Target, phosphopantetheine adenylyltransferase from Mollicutes: MKTAIYPGSFNPFHNGHLNILKKAILLFDKVYVVVSKNINKSLDPDLQSRVKNIKNLIRDFNNVEIIINENKLTTTIAKELNASFIIRGLRSQTDFEYEIKYYDGFKSLYPNIEVIYFISDYDKRSLSSTILREIEFYKK

Starting nanobody, numbered sequentially along its chain: QVQLQESGGGLVQPGGSLRLSCAASGDISSYDALGWYRQSPGKQRELVATIIFGVGPMHVYSVKGRFTISRENAKNAWYLQMNSLKPEDTGVYYCHAYSRDRGQSWGQGTQVTVSS

Computed backbone of the complex, before any changes:
């Protein structure tokens, strides 16, 4: 049984996040969407609305569950859920450079964890002239 | 983006201690990483320590056990406690913040000099 976690603040969870989740559910028997509480605020008044929004967007998926992370490390949550995989999304070169640091951190804390990176579809970022220029480049 | 200002640098003898502070001009709650970098004479800027959201603190091998990164959420600030300082720790220290939504921010730098 292959189990993954998809961690984030998701404030809000949007179609870019949904795009990544849809890719993950094709590969895993179970995906936990781990919603992190904002630790820099004494309360997180958006938490209930964030969770409700995610529930609405995932209602048709039978292998997705929501978990709230109050203050635990991502790898601790993965261990508690018997998840061997962390799902991350990539949208830019800056994201990739930062994600290498995340990967190093996850591995240092949980050496058997694997991190799966999905590149966001261009149409979730592709309503801009930049995306149109990239499409033209690949036609050459 | 937030403005970052370092403080706490200075001149210290080998074996001494310093505590660097980074103050942010605004809310840092959405940042994914808070860090300290240094630039030694004639070298490129390099990571020293970072706090990564969901992972916690990480330190490069050369400072592990001697330096400790920490944060104080209420003050929008983070720190680098530097103990057992060595001459090779000399350089300009920069605080750094990264957010997937807001990009990167850098401080102006604070000089740390460790000399016998």
């Amino acid at each position: 049984m292959k189990t993954a976690i998809y961690p984030g603040s998701f404030n809000p969870f949007h179609n870019g996040h949904l795009n990544i989740l849809k890719k993950a559910i094709l590969l895993f028997d179970k995906v936990y969407v781990v919603v992190s509480k904002n630790i820099n605020k004494s309360l997180d008044p958006d938490l209930q609305s964030r969770v409700k929004n995610i529930k609405n967007l995932i209602r048709d998926f039978n292998n997705v569950e929501i978990i709230i992370n109050e203050n635990k490390l991502t790898t601790t949550i993965a261990k508690e859920l018997n998840a061997s995989f962390i799902i991350r999304g990539l949208r830019s070169q800056t994201d990739f450079e930062y994600e290498i640091k995340y990967y190093d951190g996850f591995k240092s804390l949980y050496p058997n964890i694997e991190v799966i990176y999905f590149i966001s579809d261009y149409d979730k970022r592709s309503l801009s002239s930049t995306i149109l220029r990239e499409i033209e480049f690949y036609k050459k | 983006q937030v403005q970052l200002q370092e403080s706490g640098g200075g001149l210290v003898q080998p074996g001494g201690s310093l505590r660097l502070s980074c103050a942010a001009s605004g809310d840092i709650s959405s940042y994914d990483a808070l860090g300290w970098y240094r630039q030694s004479p004639g070298k490129q800027r390099e990571l020293v320590a970072t706090i990564i959201f969901g992972v916690g603190p990480m330190h490069v091998y050369s400072v592990k056990g001697r330096f400790t990164i920490s944060r104080e959420n209420a003050k929008n600030a983070w720190y680098l406690q530097m103990n057992s300082l060595k001459p090779e720790d000399t350089g300009v220290y920069y605080c750094h913040a990264y957010s997937r939504d807001r990009g990167q921010s850098w401080g102006q730098g604070t000089q740390v000099t460790v000399s016998s």

All structures and binding changes described here are a computational model's predictions, not experimental observations.

## Variant 1: I28Q+F53L+D101P

I28Q+F53L+D101P changed one residue in each of the binder's three CDR loops. The starting design could not be placed reliably on the target, so the old residues had no assignable contacts. The variant was a poorer predicted binder and was dropped. It too lacked a dependable pose, leaving the loss unexplained.

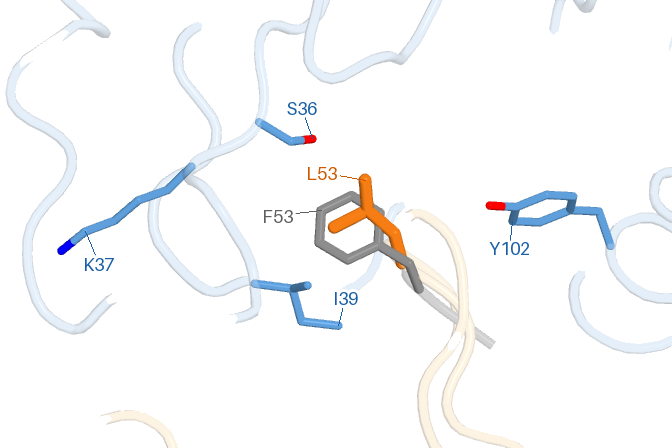
F53L near target S36, K37, I39 and Y102, with the old side chain gray, the new one orange and target residues blue. Here and below, any dashes link polar atoms that lie close in one sampled model; only those that persist from model to model count as bonds in the text.

## Variant 2: S29T

S29T added a methyl group to a CDR1 serine with no established contacts. Predicted binding was essentially unchanged. The pose remained uncertain, and serine was kept.

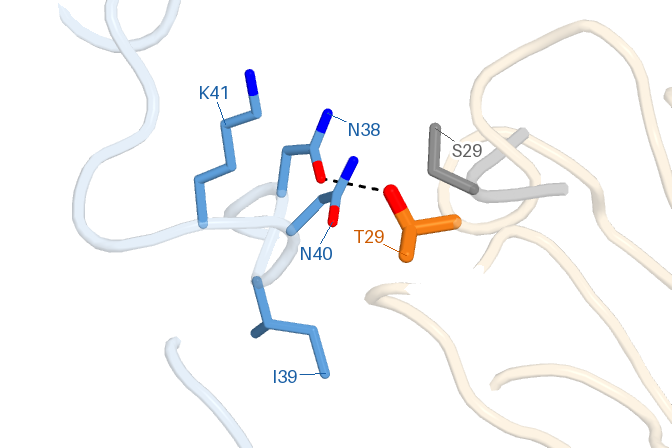
S29T with target N38, I39, N40 and K41.

## Variant 3: S30W

S30W replaced the next CDR1 serine, also without known contacts, with a large aromatic residue. This variant was more likely to bind, by the model, and became the working design. A well-defined pose emerged, with W30 lying against target S9, N38 and R50. The broad indole ring probably anchored the loop by covering surface that serine could not reach.

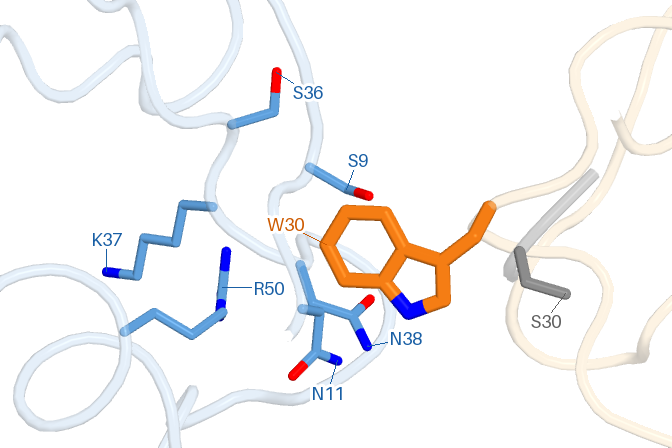
S30W with target S9, N11, S36, K37, N38 and R50.

## Variant 4: W30S+R100M+R102Y

W30S+R100M+R102Y removed that tryptophan and two CDR3 arginines. Binder R100 had formed salt bridges with target D95 and E99 and hydrogen bonds with G89 and R91, despite the positive charges of R88 and R91 nearby. Binder R102 had hydrogen-bonded to target T130, close to R133.

The result was a large predicted loss, and the variant was discarded. No reliable pose survived. Losing both the ring and the salt bridges was a plausible cause, but their shares could not be separated.

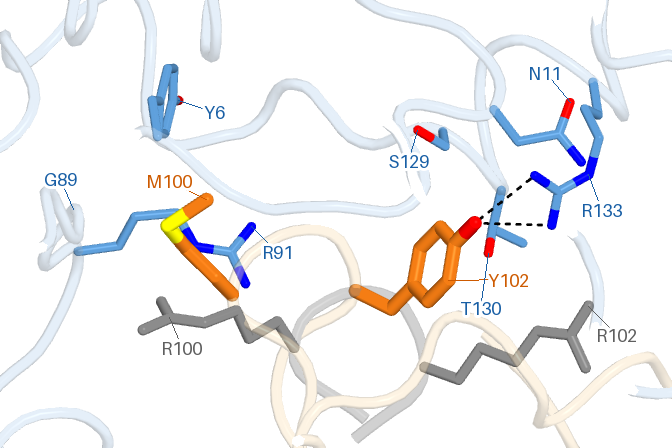
R100M+R102Y with target Y6, N11, G89, R91, S129, T130 and R133.

## Variant 5: F53S

F53S shrank a CDR2 residue that had rested against target S36. The calculation was about indifferent, and the working design stayed as it was. S53 only grazed target Y102, and binder G54 lost a backbone hydrogen bond to target T74. The phenyl ring apparently contributed little overall.

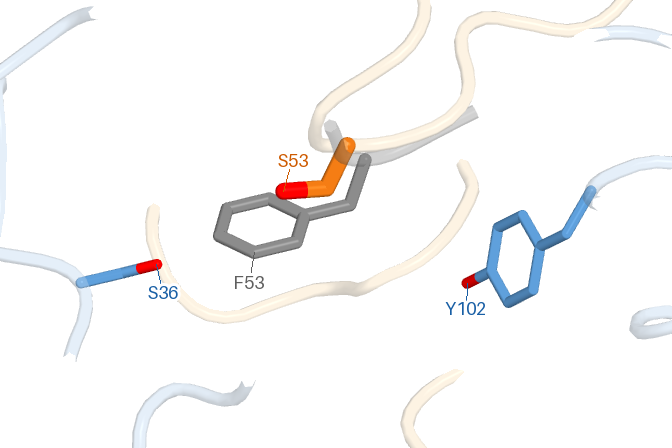
F53S with target S36 and Y102.

## Variant 6: D27R

D27R reversed the charge of a CDR1 residue in marginal contact with target N38. The change was predicted to destabilize the complex and was not kept. The pose became uncertain, so repulsion from the nearby target K41 was only a possible explanation.

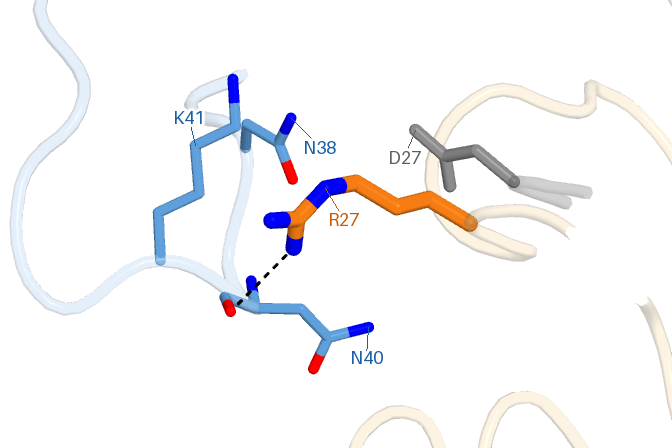
D27R with target N38, N40 and K41.

## Variant 7: I52L

I52L moved the branch point of a CDR2 side chain packed against target K101 and Y102. It brought a large predicted gain and was carried forward.

L52 kept the same partners, but its neighbors engaged target Y102: binder F53 through a backbone hydrogen bond and V55 through packing. Binder D32 gave up a hydrogen bond to that tyrosine. Leucine, branching farther from the backbone, may have let the loop settle more closely around the ring.

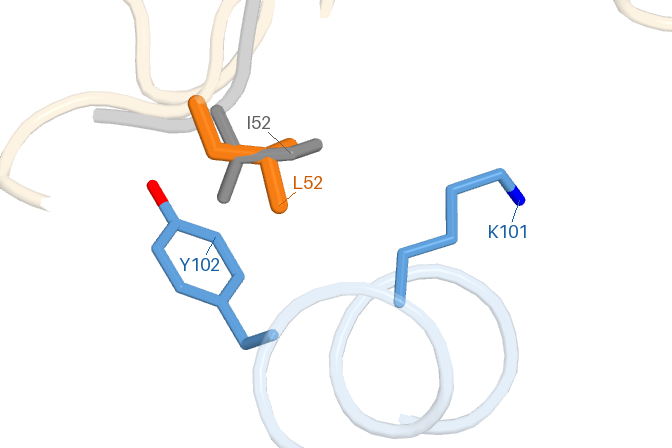
I52L with target K101 and Y102.

## Variant 8: S29G+F53S+R102G

S29G+F53S+R102G trimmed a side chain in each loop. Binder S29 had hydrogen-bonded to target N38, F53 had touched S36 and bonded to Y102 through its backbone, and R102 had sat near the like-charged R133. The combination was favored by the calculation and became the working design.

Both glycines made only light contact, and S53 kept the backbone bond. Binder D27 gained hydrogen bonds to target N38 and N40, and framework N76 gained one to N40. A more adaptable CDR1 or relief of repulsion near R133 could have helped, though no change could be credited individually.

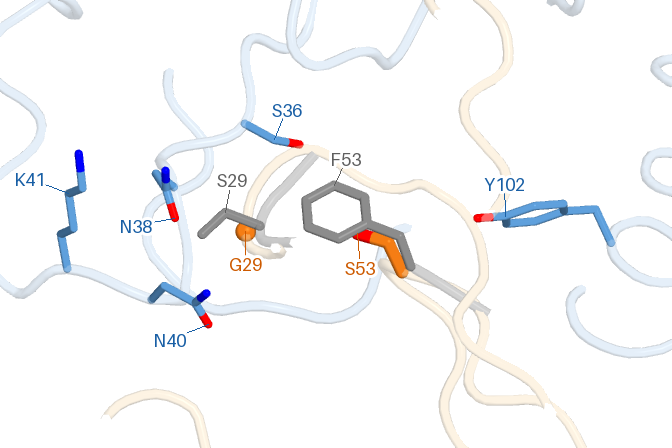
S29G+F53S with target S36, N38, N40, K41 and Y102.

## Variant 9: Y98M

Y98M replaced a CDR3 tyrosine that had packed against target T94 and the target's own Y98, while hydrogen-bonding to D95. The variant was less likely to bind, by the model, so tyrosine stayed.

Methionine preserved only the packing on target Y98. Binder R100 gained a salt bridge to target D95, while binder D27 lost one to K41. The site seemed to favor a ring carrying a hydroxyl over a flexible nonpolar chain.

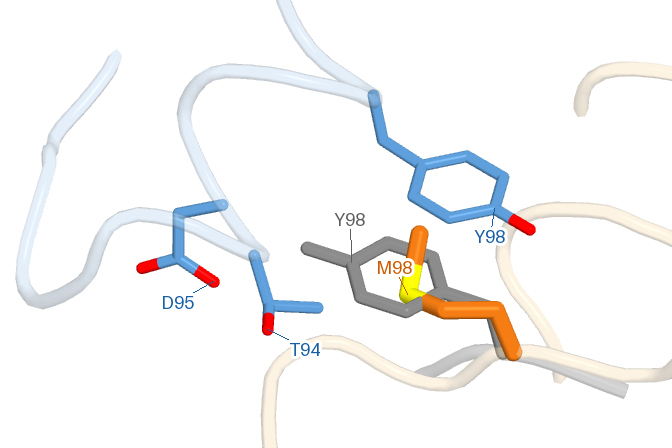
Binder Y98M with target T94, D95 and Y98.

## Variant 10: D27E+G29P+D101S

D27E+G29P+D101S altered CDR1 and CDR3. Binder D27 had bonded to target N38, N40 and K41, while G29 had brushed the two asparagines. Binder D101 had held a salt bridge to target R91 and hydrogen bonds to H14, H17, S128 and S129. The variant was strongly disfavored by the calculation and set aside.

E27 merely packed on K41, P29 stayed peripheral, and W30 slipped off target N11 and R50. S101 bonded to S128 and T130 but lost the histidines and R91. Disruption of either polar network, or stiffening by proline, could have contributed.

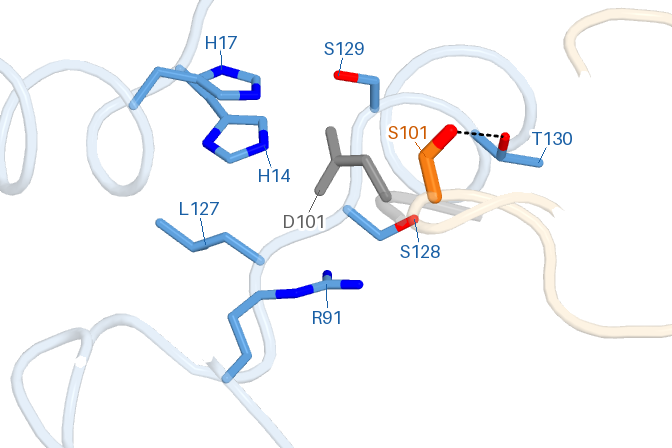
D101S with target H14, H17, R91, L127, S128, S129 and T130.

## Variant 11: L52I+Y98G+G102R

L52I+Y98G+G102R restored two starting residues and stripped away the CDR3 tyrosine. Binder L52 had packed on target K101 and Y102, binder Y98 had engaged T94, D95 and Y98, and G102 had skimmed S128 and T130. This was a much poorer predicted binder and was not adopted.

I52 retained its partners, G98 hardly reached target Y98, and R102 touched T130 but again approached R133. Earlier single changes made the loss of leucine and tyrosine likely contributors.

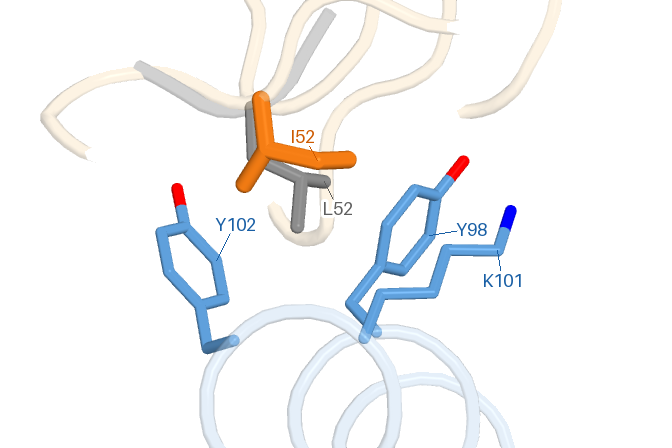
L52I with target Y98, K101 and Y102.

## Variant 12: Y98A

Y98A cut the binder tyrosine that contacted target T94, D95 and Y98 down to a methyl group. It was predicted to destabilize the complex severely and was rejected. Alanine still touched target Y98, but binder A33 and Y37 lost their contacts with that ring. The larger loss than with methionine suggested that bulk here also supported the surrounding interface.

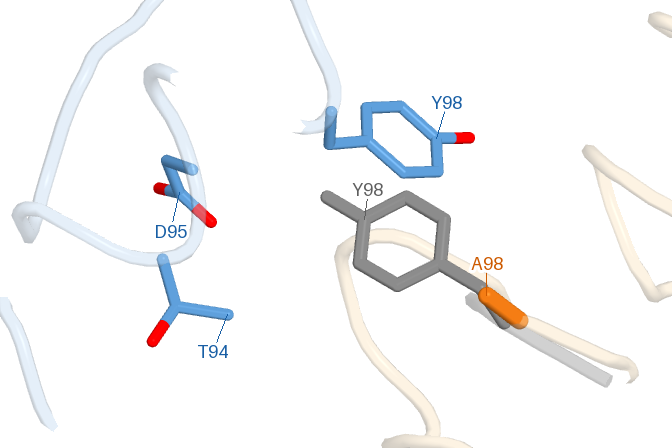
Binder Y98A with target T94, D95 and Y98.

## Variant 13: L52D

L52D put a carboxylate where leucine had lain against target K101 and Y102. A large predicted loss followed, and leucine was retained.

D52 hydrogen-bonded to target Y98 and still touched Y102, but lost the K101 packing and formed no salt bridge with it. Binder D32 also lost its hold on Y102. New backbone bonds from CDR2 to target T74 and T75 did not compensate, probably because partly burying a charge cost more than they returned.

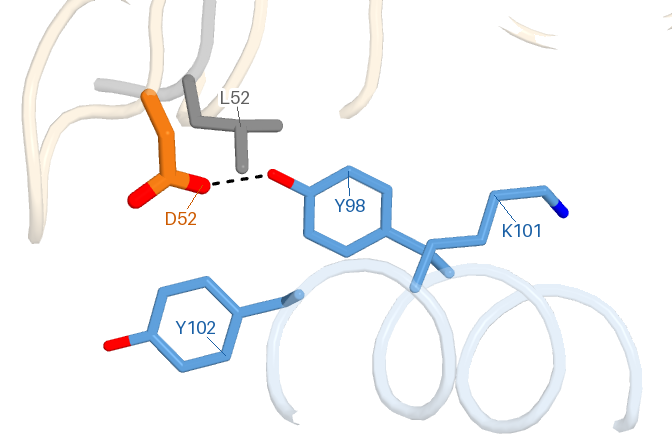
L52D with target Y98, K101 and Y102.

## Variant 14: V55T

V55T exchanged a methyl for a hydroxyl in a CDR2 valine nestled against target Y102, G105 and F106. The variant was far less likely to bind, by the model, and was dropped. Threonine made only glancing contact with target L73, Y102, F106 and L109. Since the two side chains are similar in shape, the likely problem was polarity on a hydrophobic patch.

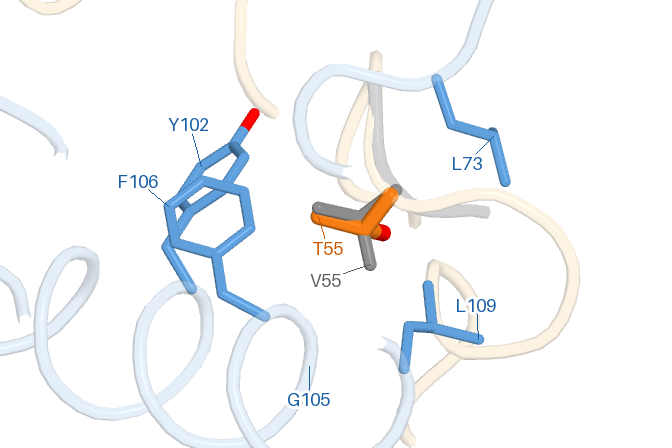
V55T with target L73, Y102, G105, F106 and L109.

## Variant 15: D101N

D101N neutralized the CDR3 aspartate that had bonded to target H14, H17, R91, S128 and S129. The calculation disfavored it, and aspartate stayed. Despite its similar size, asparagine kept only faint contacts, without the salt bridge or hydrogen bonds. The network appeared to depend on a negative charge with two accepting oxygens.

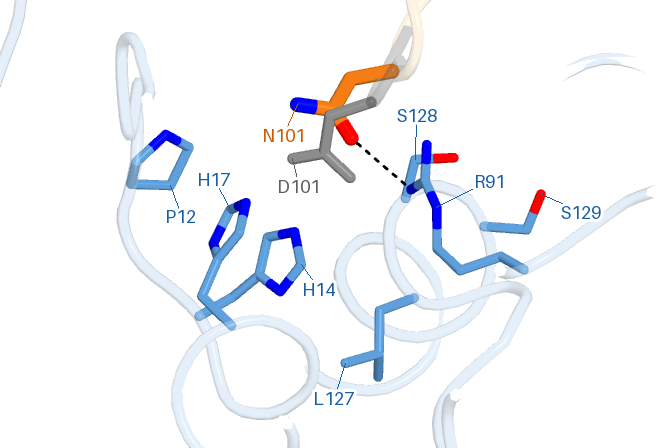
D101N with target P12, H14, H17, R91, L127, S128 and S129.

## Variant 16: D101L

D101L placed a hydrocarbon at the same binder position, where aspartate had engaged the target's histidines, serines and R91. It was a much poorer predicted binder and was discarded. Leucine touched the site only loosely, and binder D27 lost its bonds to target N40 and K41. Leaving the site's polar groups without a partner probably explained why leucine fared worse than asparagine.

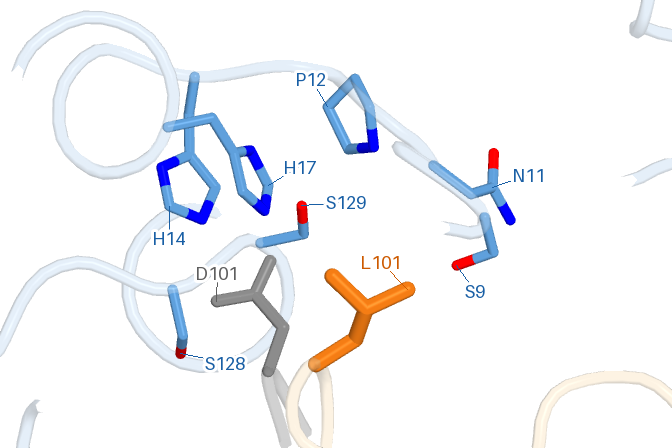
D101L with target S9, N11, P12, H14, H17, S128 and S129.

## Variant 17: W30S+R100K+G102R

W30S+R100K+G102R changed three contacting residues. Binder W30 had covered target S9, N11, N38 and R50, R100 had bonded to G89, R91 and E99, and G102 had lightly touched S128 and T130. The variant was predicted to destabilize the complex and was not kept.

K100 preserved arginine's main bonds, but S30 only grazed N38 and R102 found no steady partner. Binder D101 also lost its hydrogen bond to target H17. The missing tryptophan was a plausible cause, though it was not isolated here.

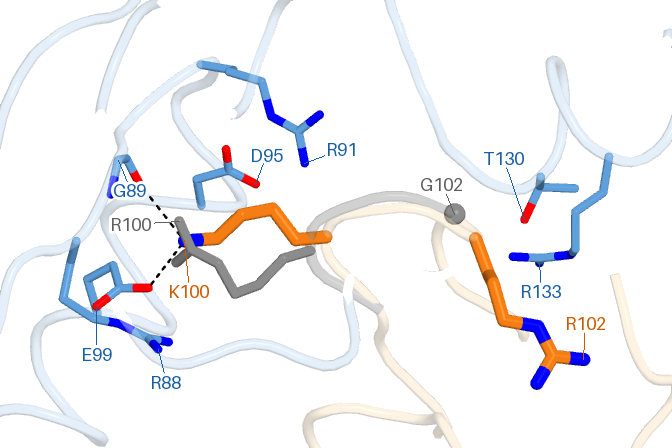
R100K+G102R with target R88, G89, R91, D95, E99, T130 and R133.

## What the target asks of a binder

The best design was variant 8, a far better predicted binder than the start, with a confidently modelled interface. It carried S29G+S30W+I52L+F53S+R102G.

Its sequence: QVQLQESGGGLVQPGGSLRLSCAASGDIGWYDALGWYRQSPGKQRELVATILSGVGPMHVYSVKGRFTISRENAKNAWYLQMNSLKPEDTGVYYCHAYSRDGGQSWGQGTQVTVSS

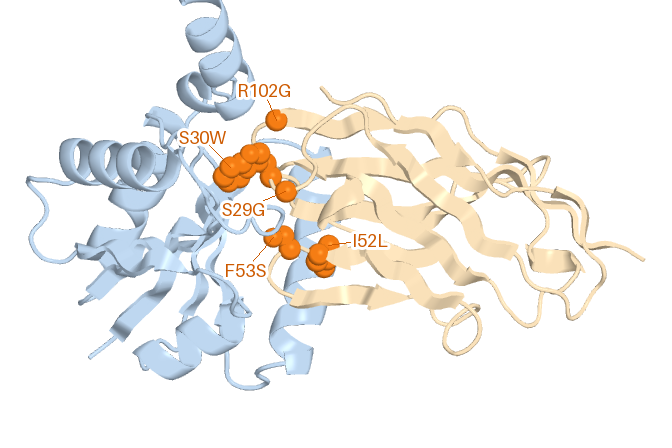
The whole final complex, with the target pale blue, the binder pale orange and side chains that differ from the start as orange spheres.

The predictions favored nonpolar packing along the target helix bearing Y98, K101, Y102 and F106. This meant leucine at binder position 52, valine at 55 and tyrosine at 98, which also hydrogen-bonded to target D95. In CDR1, they favored tryptophan at 30, against target S9, N11, N38 and R50.

Charged residues completed the modelled interface. Binder D101 suited the site formed by target H14, H17, R91, S128 and S129, and binder D27 suited N38, N40 and K41. A positive side chain at binder 100 paired with target E99, although that position was never changed alone. Small residues were accommodated at binder 29, 53 and 102.

The predictions argued against polar replacements at binder 52 and 55, smaller side chains at 98, neutral ones at 101 and arginine at 27. Even close substitutes, such as isoleucine at 52, threonine at 55 and asparagine at 101, were poorer predicted fits.